# Mutating a nanobody against a Kribbella DUF305 protein

The target is a DUF305 domain-containing protein from Kribbella.

Target sequence: MAVGVLAAVLLAGCGDPDQKLRDNAAQTARTAASDVNTTRLVVEQLQAHRLWIQPARRMVDDAEKSLGTTADSFSTQQPSTEQSARLYEQVNSTLDDAVAAVTAVRIALGNSDLAAAERQLAALQLSGEDLDQVGELAK

Starting nanobody, numbered sequentially along the chain: QVQLQESGGGLVQAGGSLRLSCVASGRTFDDHTMVWFRQAPGKERKFVAAIRLARARYAESVKGRFTISRDNAKNTVHLQMNSLKPEDTAVYYCHSHLLRLLEDYWGKGTQVTVSS

Backbone model:
């Protein structure tokens, strides 16, 4: 007596084999975008005379540290497929732009050079938009 | 017509060096991320190295042995490969992407073979 056990329908071929990397990329993009947006808002509030330089420095320093930790953590991923390798590089490329802009603001504020910080607003906006886009691609 | 063309591949003994070049034509790529991928027989393409602006990033397996660089005046990207190992044997592809425009381009690849 053989009960015809239907083979379990394996959905493995329908899943993304690098799903963990995709989830990490989406989370990374969200955290990095928050750090970039915080930095942009700090500079804007300094321009508007609604924030003093000392708390601004602390907020940007914290955003830079968070962003650096986030970027370092993501860089250790090892993509196993062509598709995940492309996403991996897109995320890292976007993070590099974000780190550069946030670091430039930290340095500018450390020098009490608001004009130099203001010159980073376009880069901050662009990198925030790119992070949002790569976060959507990761989903 | 955008084209990426790789050159500099070949056969080399383990421990040797090769320098790959990727020449881009049809537009400038100053604002693109330029990437090297490699594909061993029967495997998917894997990330090797990337450069955006002046910042480089490397796969762990090649860190310290490979160096990526770009020459925007010649619209060219290089991959200096030192201390080559047999496991570096692959077709190496140049890749260019600009995320905001969803543009990506691939070269045809250049074979690198490292004999033991």
């Amino acid at each position: 007596m053989a009960v015809g056990v239907l083979a379990a329908v394996l959905l493995a071929g329908c899943g993304d084999p690098d799903q963990k990397l995709r989830d990490n990329a989406a989370q990374t993009a969200r955290t990095a975008a928050s750090d970039v947006n915080t930095t942009r808002l700090v500079v804007e509030q300094l321009q508007a005379h609604r924030l003093w330089i000392q708390p601004a420095r602390r907020m940007v320093d914290d955003a830079e540290k968070s962003l650096g930790t986030t970027a370092d953590s993501f860089s250790t991923q090892q993509p196993s497929t062509e598709q995940s390798a492309r996403l991996y590089e897109q995320v890292n490329s976007t993070l590099d732009d974000a780190v550069a802009a946030v670091t430039a603001v930290r340095i500018a504020l450390g020098n009490s050079d608001l004009a130099a910080a203001e010159r980073q607003l376009a880069a901050l906006q662009l990198s925030g938009e790119d992070l949002d886009q790569v976060g959507e691609l990761a989903k | 017509q955008v084209q990426l063309q790789e050159s500099g591949g070949g056969l080399v003994q383990a421990g040797g060096s090769l320098r790959l070049s990727c020449v881009a034509s049809g537009r400038t790529f100053d604002d693109h991320t330029m990437v090297w991928f490699r594909q061993a027989p029967g495997k998917e393409r894997k990330f090797v190295a990337a450069i955006r602006l002046a910042r480089a990033r490397y796969a762990e397996s090649v860190k310290g042995r490979f160096t990526i660089s770009r020459d925007n005046a010649k619209n060219t990207v290089h991959l200096q490969m030192n201390s080559l190992k047999p496991e570096d044997t692959a077709v190496y592809y140049c890749h260019s992407h600009l995320l905001r425009l969803l543009e990506d381009y691939w070269g045809k690849g250049t074979q690198v073979t490292v004999s033991s």

Every structure and binding outcome described here is computed rather than measured.

## 1. T33L/R100H

In the binder's CDR1, T33 lies against target E89 and S93 and hydrogen-bonds to S93. In CDR3, R100 touches target L126 and forms a salt bridge with D130.

Predicted binding is weaker, and the starting design stays. The mutant has no reliable placement on the target. Leucine lacks a hydroxyl and histidine is short and mostly neutral, so either could cost a polar contact, but their effects cannot be separated.

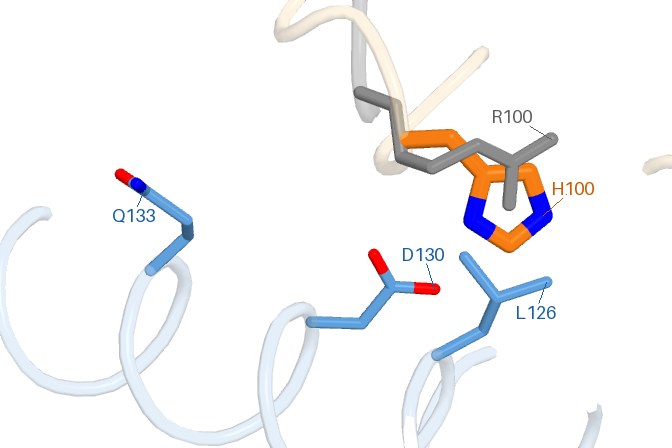
R100H near target L126, D130 and Q133, with the old side chain gray, the new one orange and target residues blue. In every panel, a dashed line is a polar contact in that particular model; only those that persist from model to model count as bonds in the text.

## 2. H97F/D104E

Both binder positions are in CDR3. H97 rests against target E89 and Q90, while D104 pairs with target R86.

The mutant comes out ahead in the prediction and becomes the best design so far. F97 also reaches target S93, and E104 keeps the salt bridge. Binder L99 gains target Q90 and V134, while binder F47 loses Y88. A larger ring or a longer acid may seat CDR3 better, though neither is tested alone.

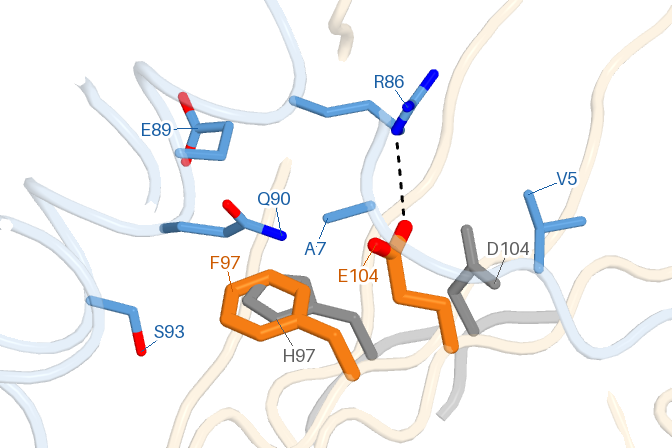
H97F/D104E with target R86, E89, Q90 and S93.

## 3. T33S

Binder T33 hydrogen-bonds to target S93, and serine removes its methyl group.

Predicted affinity is essentially unchanged, so threonine stays. Serine makes the same hydrogen bond, suggesting that the methyl contributes little.

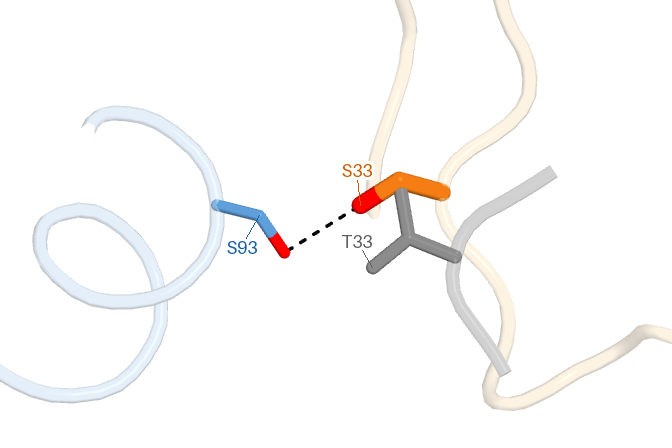
T33S beside target S93.

## 4. A54G

Binder A54, in CDR2, has no lasting contact with the target.

Predicted binding is stronger, and G54 is carried forward. Glycine makes no steady contact either, although the backbone of binder R100 gains a hydrogen bond to target D130. Glycine might let CDR2 adopt a more comfortable turn, but the local contacts do not explain the gain.

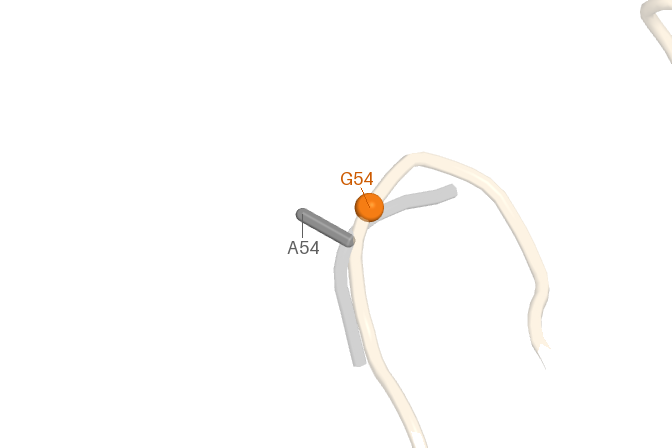
A54G, with no target residue close enough to draw.

## 5. R100P

Binder R100 now hydrogen-bonds through its backbone to target D130.

This mutant falls far behind in the prediction, and arginine stays. Proline still touches D130, but the hydrogen bond is gone, and binder F37 loses target R86. The likely reason is that proline has neither a backbone NH nor a positive charge to offer the aspartate. It may also distort the loop.

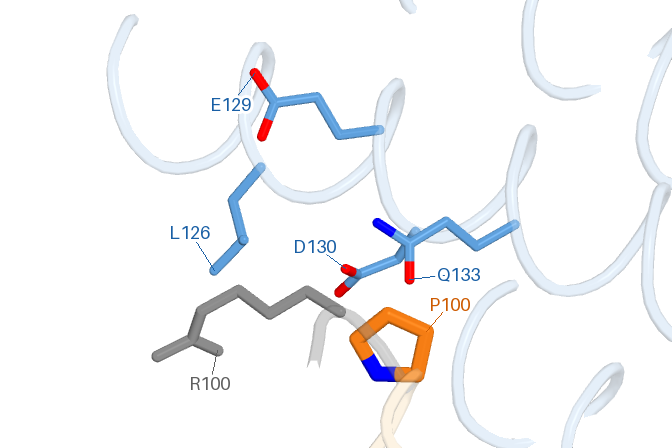
R100P with target L126, E129, D130 and Q133.

## 6. L99F

Binder L99, in CDR3, sits against target Q90 and V134.

Predicted affinity is higher, making this the best design so far. F99 keeps those neighbors and adds target T94, D130, Q133 and L137. The ring probably fills a partly hydrophobic patch between helical segments that leucine only partly covers.

Elsewhere, binder F47 regains target Y88 and F37 lacks its R86 contact. Binder R52 trades packing against target D97 for S93, and R55 moves its salt bridge from D97 to D96.

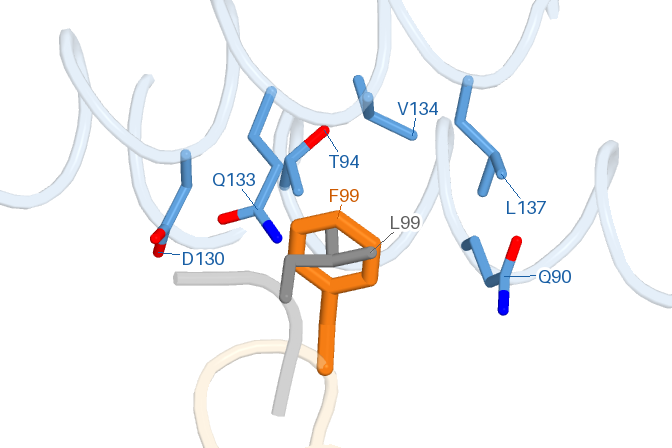
L99F among target Q90, T94, D130, Q133, V134 and L137.

## 7. R57A/F99Q

Binder R57, in CDR2, forms salt bridges with target E89 and D96 and lies against N92. Binder F99 covers the patch around target V134 and L137.

Predicted binding is much weaker, and neither mutation is kept. No convincing complex emerges. Alanine removes a charge and glutamine replaces a hydrophobic ring with a polar group, so both are plausible causes.

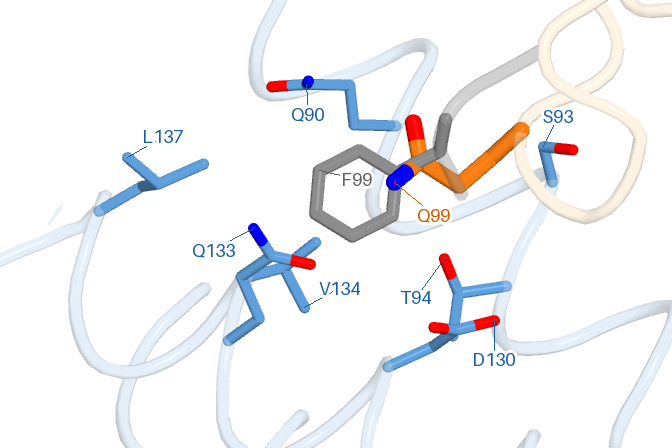
F99Q with target Q90, T94, Q133, V134 and L137.

## 8. R52Y/L102A

In the binder's CDR2, R52 touches target S93 and D96 and forms a salt bridge with D97. In CDR3, L102 makes no consistent target contact.

The pair comes out ahead in the prediction, and both are carried forward. Y52 lies across target S93, D96 and D97 and hydrogen-bonds to D97. A102 remains out of contact, and binder T33 loses its hydrogen bond to S93. A ring with a polar tip may suit this surface better than a flexible arginine, but L102A could also contribute.

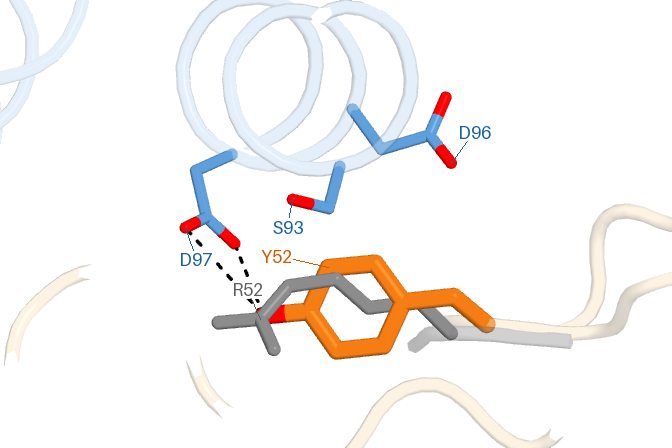
R52Y with target S93, D96 and D97.

## 9. F99L

This mutation returns binder position 99 to leucine. The phenylalanine touches target Q90, T94, D130, Q133, V134 and L137.

Predicted affinity is lower, so F99 stays. Leucine gives up T94, D130 and L137, alongside scattered gains and losses elsewhere. Phenylalanine is now favored over leucine in two backgrounds, which supports the idea that filling this patch matters.

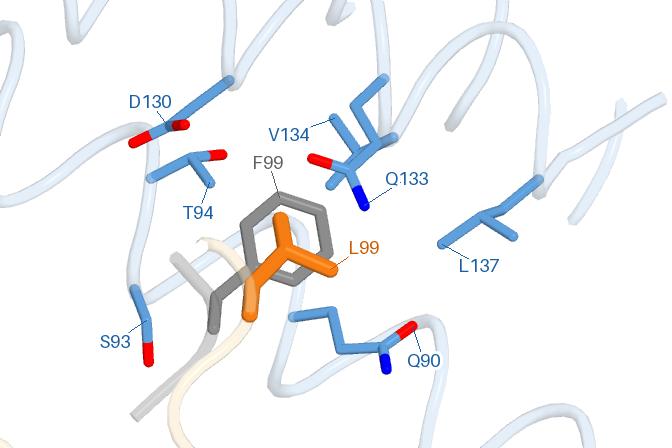
F99L with target Q90, T94, D130, Q133, V134 and L137.

## 10. R57S

Binder R57 pairs with target E89 and D96 and touches N92. Serine puts a small hydroxyl-bearing side chain in its place.

Predicted binding is far weaker, and R57 is retained. The mutant finds no dependable binding position. Serine is short and uncharged, so it probably cannot link these acids on successive helical turns.

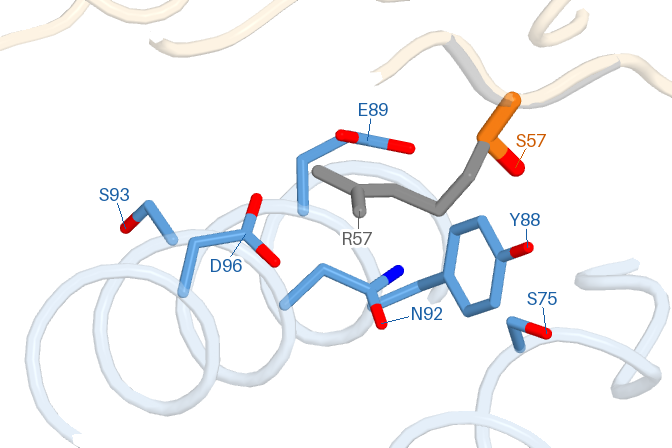
R57S laid onto the earlier design's pose, near target E89, N92 and D96.

## 11. R57N

The same binder arginine, spanning target E89 and D96, is replaced by asparagine, whose amide can donate hydrogen bonds.

This mutant lands far behind in the prediction, leaving the best design so far unchanged. Its placement is again uncertain. Together with the alanine and serine mutants, this suggests that the site needs arginine's reach, its charge or both.

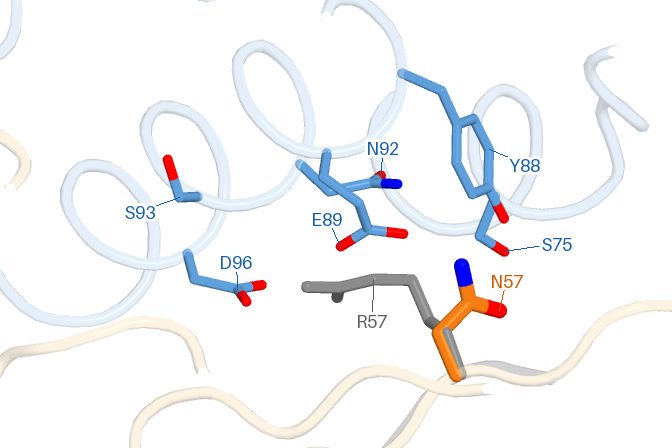
R57N laid onto the earlier design's pose, near target E89, N92 and D96.

## 12. Y52Q/R100F

Binder Y52 covers target S93, D96 and D97 and hydrogen-bonds to D97. Binder R100 touches target L126 and pairs with D130.

Predicted affinity is much lower, and both mutations are dropped. The model cannot place the mutant with confidence. Losing the ring at 52 or the charge at 100 could be responsible. Every mutant lacking R100 has fallen behind, although only the proline was tested alone.

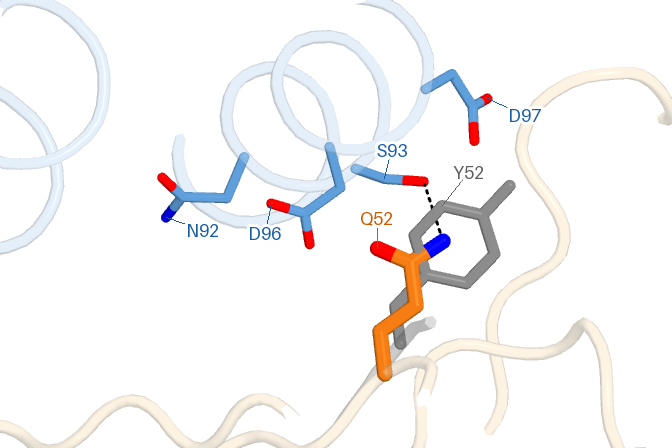
Y52Q with target N92, S93, D96 and D97.

## 13. Y52H

Histidine puts a smaller ring in place of binder Y52, which spans target S93, D96 and D97.

The two designs come out about level in the prediction, and tyrosine stays. H52 packs less against D97 but keeps the hydrogen bond and the contacts with S93 and D96. Binder T33 recovers its bond to S93. Either ring seems adequate, perhaps because both can donate a hydrogen bond.

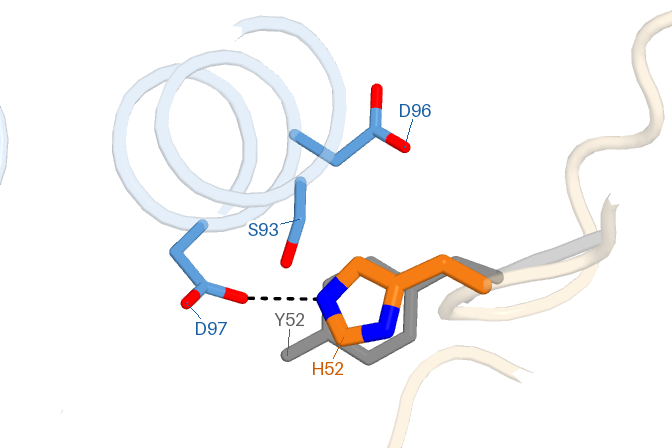
Y52H with target S93, D96 and D97.

## 14. R55P

Binder R55, in CDR2, forms salt bridges with target D72 and D96.

Predicted binding is stronger, and P55 joins the best design so far. Proline itself has no steady target contact, but the backbone of binder L53 now hydrogen-bonds to target D96. Binder T33 bonds to S93 and F47 reaches P79, while V35 loses its packing against E89. Proline may hold CDR2 in a shape that presents its backbone to D96, outweighing the lost salt bridges.

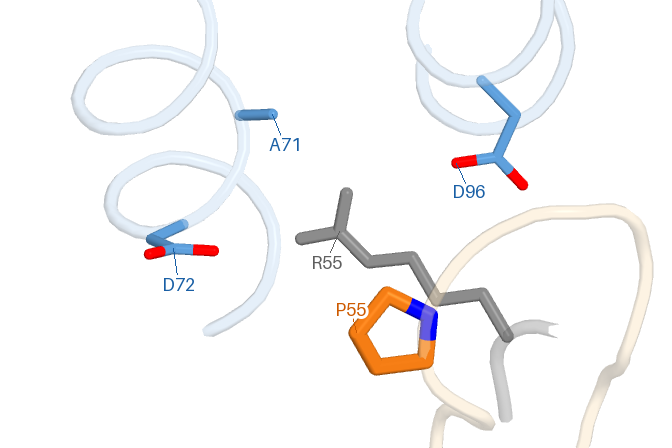
R55P with target A71, D72 and D96.

## 15. V35H

Binder V35, in CDR1, only grazes target E89.

The mutant trails by a wide margin in the prediction, so valine stays. No trustworthy pose is found, and the faint original contact does not explain the loss. Histidine may crowd E89 or disturb the nanobody's own packing.

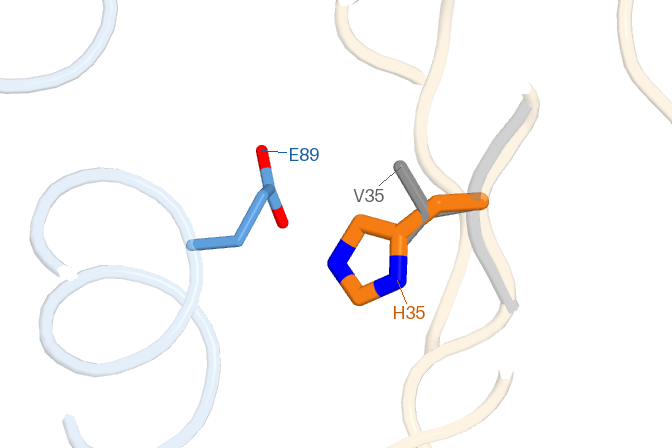
V35H laid onto the earlier design's pose, beside target E89.

## The final design and what the target wants

The best design overall is mutant 14, carrying R52Y/A54G/R55P/H97F/L99F/L102A/D104E. Its predicted binding is much stronger than the starting design's, and its interface is modelled with confidence.

Final sequence: QVQLQESGGGLVQAGGSLRLSCVASGRTFDDHTMVWFRQAPGKERKFVAAIYLGPARYAESVKGRFTISRDNAKNTVHLQMNSLKPEDTAVYYCHSFLFRLAEEYWGKGTQVTVSS

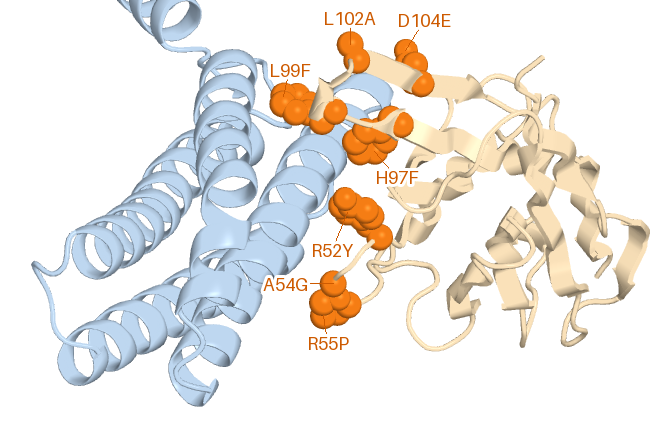
The final complex, with the target pale blue, the binder pale orange and side chains that differ from the start as orange spheres.

The predictions favor a binder that meets this largely acidic helical surface with well-placed arginines. Binder R57 spans target E89 and D96, and R100 pairs with D130. The target's basic R86 takes an acid, here E104.

Aromatic rings supply much of the packing. Binder F99 has the clearest support, filling the patch around target T94, V134 and L137. F97 covers target E89, Q90 and S93, though it was tested only with E104. Position 52 accepts tyrosine or histidine as a partner for target D97.

In CDR2, the predictions favor G54 and P55, with the backbone of binder residues 53 and 54 bonding to target D96. Position 33 accepts threonine or serine beside target S93. Framework residues 37, 44 to 47 and 60 extend the interface across target Q78 to E89, but none was varied.

The predictions argue against short neutral residues at binder position 57, proline at 100, a return to leucine at 99 and histidine at 35. Salt bridges need judging individually: the models depend heavily on R57, yet improve when R55 gives way to proline.